# Tuning a minibinder against the Rhodococcus protein BFN03_05655

The target is the UPF0102 protein BFN03_05655 from Rhodococcus.

Target sequence: MAARYLTEAGMEIIDRNWRSRYGEVDLIAVEGDWLVFIEVKTRRGLRFGTPAEAVTFSKQRRIRLLAVEWLRDCGRHWSRVRFDVVAIVVGHGPRPQIEHVRDAF

Starting binder sequence: QEEELDEDEDERLEELFEEFAAENPEEIEEYDPDDAEDLYNYAWAFTLYMIQKAASGNLPPEFLEQILENDLILDLVEDYWRRKYR

Backbone model:
Amino acid sequence: MAARYLTEAGMEIIDRNWRSRYGEVDLIAVEGDWLVFIEVKTRRGLRFGTPAEAVTFSKQRRIRLLAVEWLRDCGRHWSRVRFDVVAIVVGHGPRPQIEHVRDAF
Amino acid sequence: QEEELDEDEDERLEELFEEFAAENPEEIEEYDPDDAEDLYNYAWAFTLYMIQKAASGNLPPEFLEQILENDLILDLVEDYWRRKYR
Repeated sequence: MAARYLTEAGMEIIDRNWRSRYGEVDLIAVEGDWLVFIEVKTRRGLRFGTPAEAVTFSKQRRIRLLAVEWLRDCGRHWSRVRFDVVAIVVGHGPRPQIEHVRDAF
Repeated sequence: QEEELDEDEDERLEELFEEFAAENPEEIEEYDPDDAEDLYNYAWAFTLYMIQKAASGNLPPEFLEQILENDLILDLVEDYWRRKYR
């Protein structure tokens, strides 16, 4: 699961599936001084394409809107903000591949 | 439903764009306004710059929300760049 992977990498998950009228942010986390908004994507099959490419401009715009709304509600200041993708590739093997792309968009 | 900023809001946003450009001169040198991919990349960088300002308390988040909600960022970036660099 993406949340466990990120926690083991040293990130603190502070919100999950945060929703507003603009949509949903999968994970919101803190890594050091970074506030991180995370899109989680799961893929299945034999293709080895770049999982990070799948976040469309429309989806990116929506996630950034959600991030601004979250910042308005939270009432705290943050020195650094970042948008990441976690790609989970599920193949026919016994373990999934997890790729964490920092500053993905 | 408003699609454009008033004169004071536009001036403030243009000042933010000029600050962003001054802090990131390498991106300006590589930007081709006739290349759609460069426009997207540059608008993304400017959007992130503004989100950072909002997060640190140096830009009201409701102002940035207005710009993003009305899908104005690409047009504004192209307009400001062309005004400044032709």

Nothing here is measured experimentally: all structures and binding effects are computational predictions.

## W44->S

What happens when the binder's W44, in helix 2, becomes serine? The modelled interface improves, and this design becomes the baseline, the running best on which the next step builds.

Tryptophan lay against the target's Q60 and R64, with a backbone hydrogen bond to R64. Serine gives up the packing but still hydrogen-bonds to R64, suggesting that a polar side chain suits this polar patch better than a bulky ring.

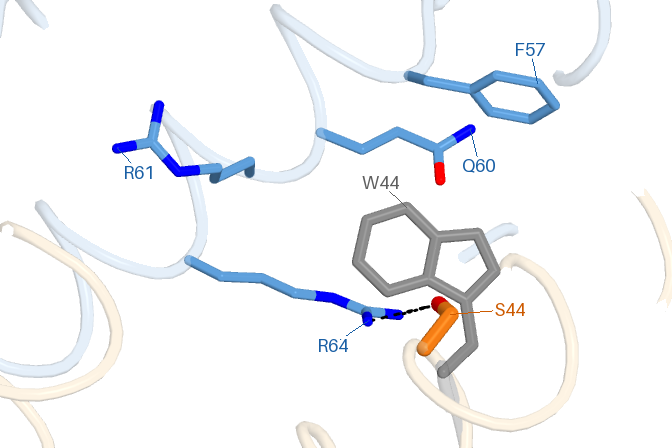
W44->S beside target F57, Q60, R61 and R64, with the old side chain gray, the new one orange and target residues blue. In every panel, a dashed line is a polar contact in that particular model; the text goes by what most predictions agree on, which may be fewer bonds.

## S56->T and E62->D

How does the binder respond to S56->T in helix 2 with E62->D in helix 3? The modelled interface deteriorates sharply, so the baseline stays.

S56 only grazed the target's H77 and W78, and threonine finds no lasting partner. E62 rested on target R72, whereas aspartate just brushes R21. The binder shifts, and its Y40 and S44 lose their hold on the target. This step alone cannot separate the two mutations.

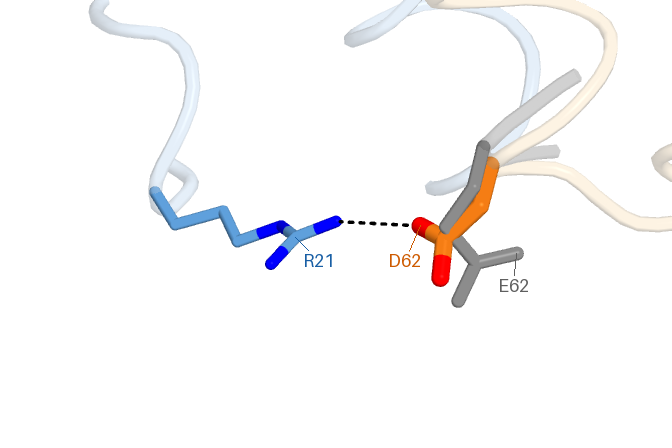
E62->D with target R21, the two designs superimposed.

## L68->D and E69->K

What follows from two charge changes in helix 3, L68->D and E69->K? A large deterioration of the modelled interface rules the pair out.

The binder's L68 lay against target L65, while its E69 formed a salt bridge with target R21 and a hydrogen bond with Y22. The variant has no reliable placement. Putting a charge against leucine could be costly, as could bringing lysine near arginine.

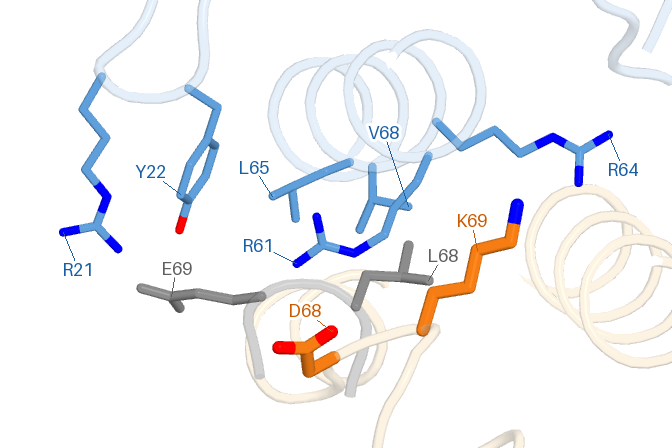
L68->D and E69->K superimposed on the earlier complex, with target R21, Y22, R61, R64, L65 and V68.

## S56->A and D71->N

How do S56->A and D71->N, the latter in the loop before helix 4, fare together? The modelled interface deteriorates severely, and neither is kept.

Alanine removes the hydroxyl from a residue at the fringe of the interface, and asparagine removes the charge that paired with the target's R61. With no dependable pose to inspect, the cause remains open.

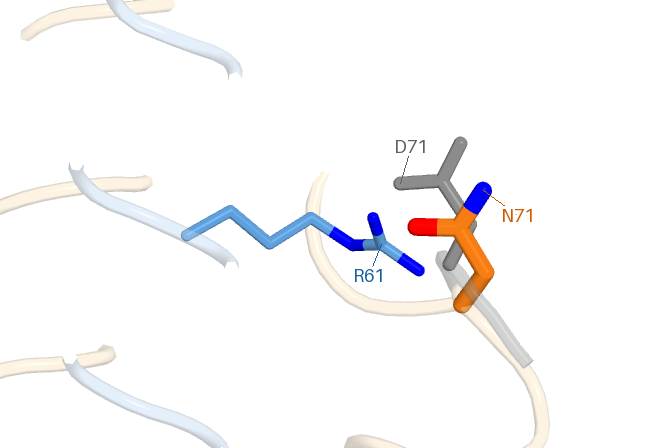
D71->N superimposed on the earlier complex, with target R61.

## E62->D

What does E62->D do by itself? The modelled interface again deteriorates sharply, leaving the baseline in place.

Aspartate keeps the charge but is one carbon shorter, and the contact with target R72 disappears. The binder moves, breaking the hydrogen bond from its S44 to target R64. Glutamate's reach may help hold the pose, and this mutation is enough to account for the earlier result with S56->T.

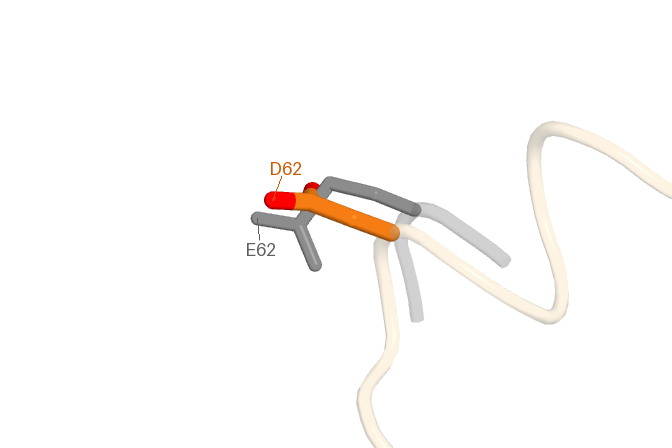
E62->D with the two designs superimposed and no target residue near enough to draw.

## P61->H

What if the binder's P61, in helix 3, becomes histidine? The modelled interface is essentially unchanged, so proline stays.

Proline leaned on the target's R72, and histidine reaches V68 and L71 as well. Meanwhile, the binder's I51 loses touch with target V81. Wider contact at one position need not mean a better interface overall.

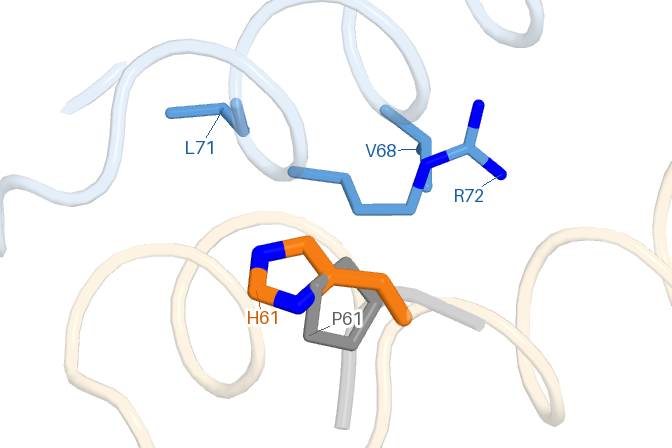
P61->H beside target V68, L71 and R72.

## A55->Y and E69->W

What comes of two aromatic substitutions, A55->Y in helix 2 and E69->W in helix 3? The modelled interface deteriorates heavily, and both are dropped.

The binder's A55 sat against target L71, close enough to W78 for a hydrogen bond between backbones, so tyrosine may not fit. Tryptophan also removes the acid that engaged target R21 and Y22. No convincing pose emerges to tell these explanations apart.

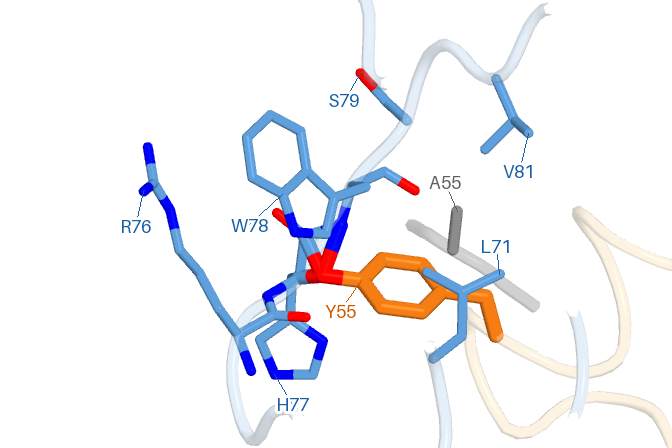
A55->Y beside target L71, R76, H77, W78, S79 and V81.

## I51->L and A55->G

How does helix 2 take I51->L together with A55->G? The result is a large deterioration of the modelled interface, and the baseline stands.

Leucine keeps isoleucine's contacts with the target's R64, V68 and F83 but misses V81. Glycine preserves the backbone bond to target W78 while losing the packing on L71. Thinner hydrophobic contact, or glycine's tendency to loosen helices, could be responsible.

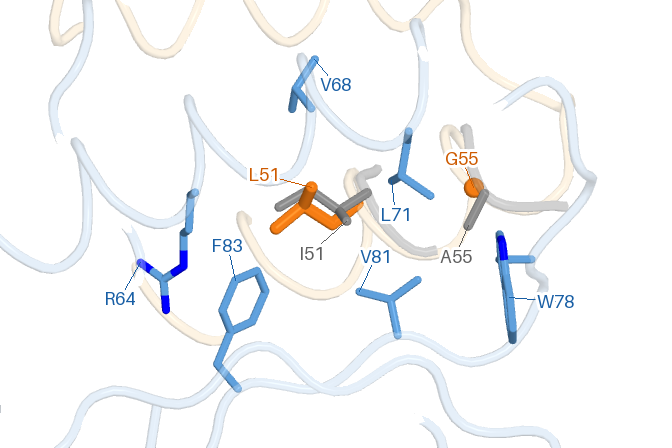
I51->L and A55->G among target R64, V68, L71, W78, V81 and F83.

## E65->R and I73->E

What is the effect of E65->R in helix 3 with I73->E in helix 4? The modelled interface improves, and both mutations join the baseline.

The binder's E65 formed a salt bridge with target R72 but sat near the like-charged target E69. Arginine keeps the hydrogen bond to target Y22 and lies along Y22 and E69, though it now has a like charge nearby in R72. That target arginine pairs with the binder's E62 instead.

I73 had no lasting contact, whereas E73 forms a salt bridge with target R61. The binder's E69 loses its bridge to target R21. Better charge matching overall may explain the gain, but neither mutation can be credited alone.

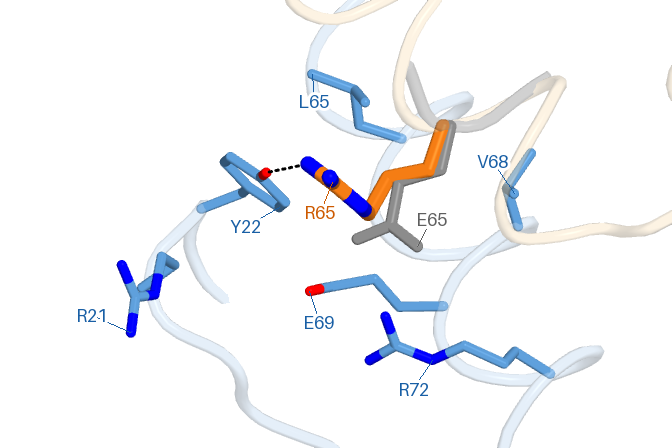
E65->R beside target R21, Y22, L65, V68, E69 and R72.

## L48->H and L74->I

Where do L48->H in helix 2 and L74->I in helix 4 lead? The modelled interface holds about level, and the baseline is retained.

L48 rested on the target's F83, but histidine only skims V81, R82 and F83. L74 lay against target F57 and R61, while isoleucine just reaches R61. The binder's Q52 gains packing on target V81, which may offset some of the loss.

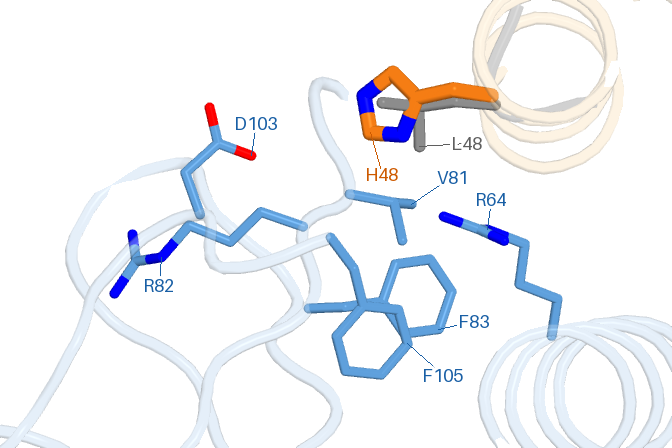
L48->H near target R64, V81, R82, F83, D103 and F105.

## L48->H and D71->G

And if L48->H is paired with the loop mutation D71->G? There is little change in the modelled interface, so neither is adopted.

Histidine makes no stable contact, and glycine gives up the salt bridge to target R61. That bridge appears dispensable in this baseline, perhaps because the binder's E73 now supplies another acid for the same arginine.

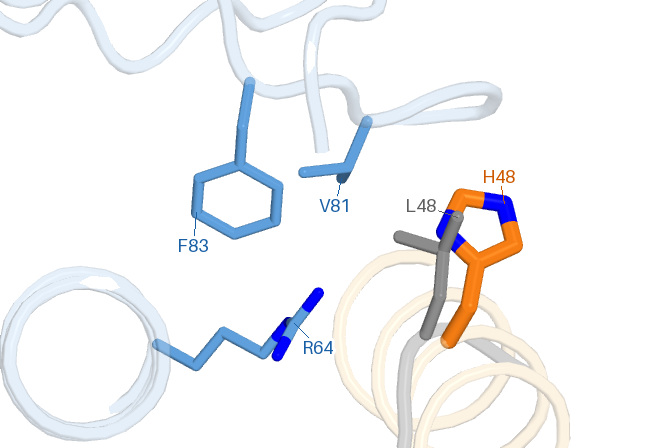
L48->H near target R64, V81 and F83.

## S44->R and R65->F

What do S44->R in helix 2 and R65->F in helix 3 bring? The modelled interface comes out much the same, and the baseline carries on.

R44 trades serine's hydrogen bond for packing on the target's R64 and F105, placing positive charges close together. F65 loses the hydrogen bond to target Y22 but spreads over Y22, L65, V68 and E69, and removes the like charge beside R72. Gains and losses may cancel.

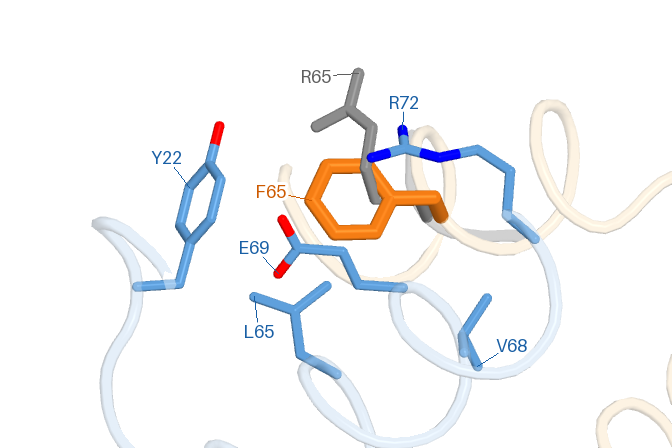
R65->F beside target Y22, L65, V68, E69 and R72.

## P61->H and L74->V

How does P61->H behave alongside L74->V? The modelled interface neither improves nor deteriorates appreciably, and both are left behind.

Histidine adds the target's L71 to proline's contact with R72, while the shorter valine lets go of target F57 and R61. The binder's E62 also loses its salt bridge to R72. Both mutated positions seem to allow some variation.

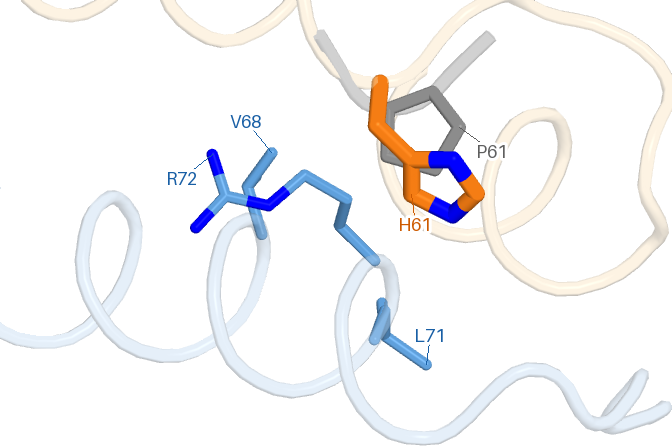
P61->H beside target V68, L71 and R72.

## L68->D and D71->V

What happens when L68->D is combined with D71->V? The modelled interface deteriorates drastically, and the pair is discarded.

The binder's L68 packed against target R64 and L65, its D71 paired with target R61, and the variant cannot be placed with confidence. Since glycine was tolerated at 71, suspicion falls on aspartate at 68, though it is never tested alone and valine could strain the loop.

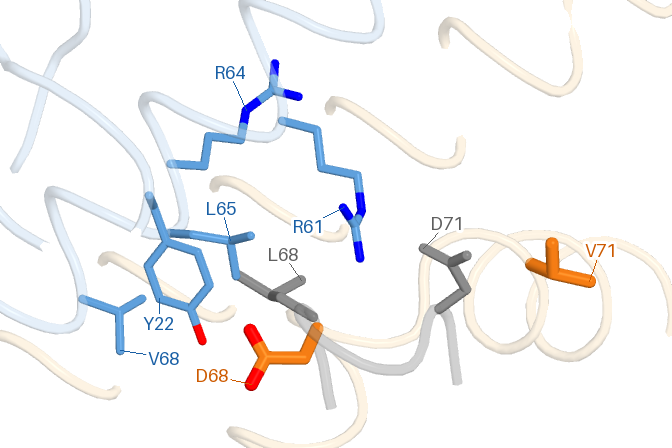
L68->D and D71->V with target Y22, R61, R64, L65 and V68.

## I51->Y and P61->L

What about I51->Y in helix 2 with P61->L in helix 3? A steep deterioration of the modelled interface leaves the baseline as it is.

The binder's I51 nestled among target R64, V68, V81 and F83, and its P61 touched R72. The variant finds no trustworthy pose. Position 61 has accepted histidine, so crowding by tyrosine at 51 is the likelier, though unproven, cause.

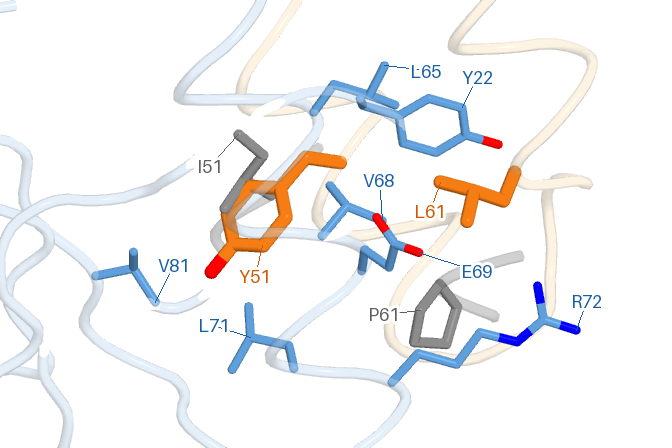
I51->Y and P61->L with target Y22, L65, V68, E69, L71, R72 and V81.

## I51->L

What does I51->L do on its own? The modelled interface stays roughly as it was, so isoleucine remains.

Leucine keeps contact with the target's R64, V68, V81 and F83 and also reaches L71. This pocket seems to accept either aliphatic shape. That points toward A55->G, or the combination, in the earlier paired step, although the baseline has since changed.

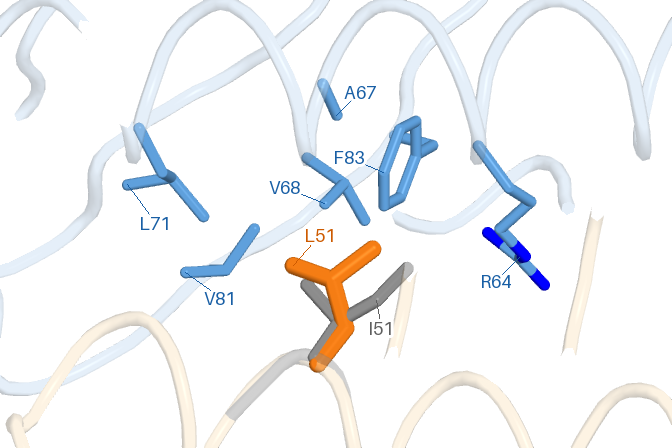
I51->L among target R64, A67, V68, L71, V81 and F83.

## T47->S and G57->F

How do T47->S in helix 2 and G57->F in the following loop turn out? The modelled interface deteriorates greatly, and neither is carried forward.

T47 packed on the target's R64, which serine only grazes. G57 made a backbone hydrogen bond to target H77, whereas phenylalanine holds no lasting contact, and the binder shifts. The loop may need glycine's flexibility, but the lost threonine methyl could also matter.

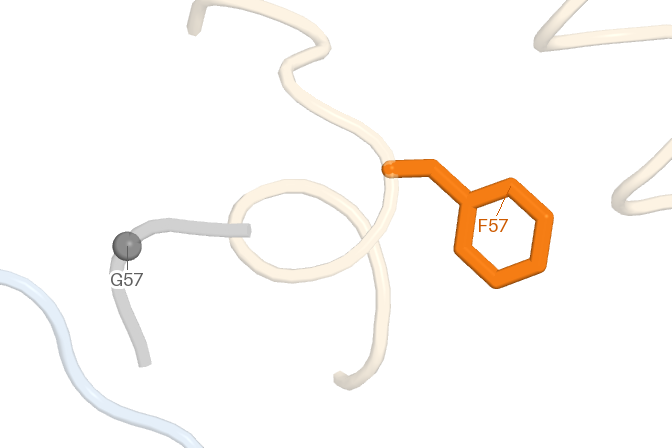
G57->F with the two designs superimposed and no target residue near enough to draw.

## The resulting design

The best design carries W44->S, E65->R and I73->E. Its modelled interface is confidently predicted and greatly improved over the start.

Final binder sequence: QEEELDEDEDERLEELFEEFAAENPEEIEEYDPDDAEDLYNYASAFTLYMIQKAASGNLPPEFLRQILENDLELDLVEDYWRRKYR

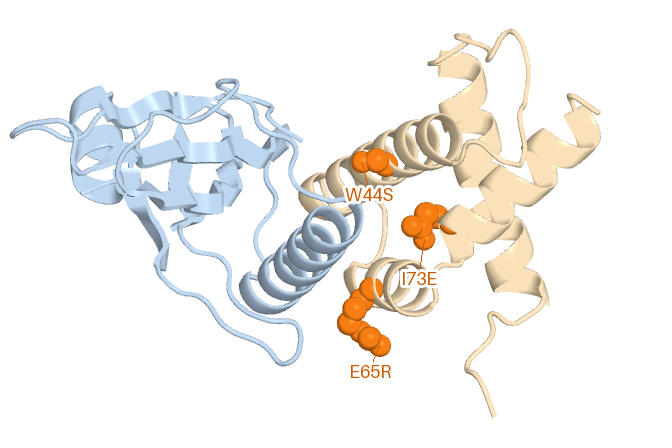
The whole final complex, with the target pale blue, the binder pale orange and side chains that differ from the start as orange spheres.

## What the target wants from a binder

At the centre, the predictions favor compact hydrophobic side chains: isoleucine or leucine at binder position 51 against target V68, V81 and F83, alanine at 55 against target L71, and leucine at 68 against target L65. The binder's Q52, A55 and G57 hydrogen-bond to the target's stretch from H77 to V81.

Around that core, they favor serine at binder position 44 for target R64, glutamate at 62 for target R72, and acid at 71 or 73 for target R61. The binder's R65 and E69 both engage target Y22. Binder positions 48, 61 and 74 tolerate some change, without predicted gain.

The clearest mutation to avoid is E62->D. On evidence from paired mutations only, the predictions also disfavor tyrosine at binder position 51, tyrosine or glycine at 55, phenylalanine at 57, aspartate at 68, and lysine or tryptophan at 69.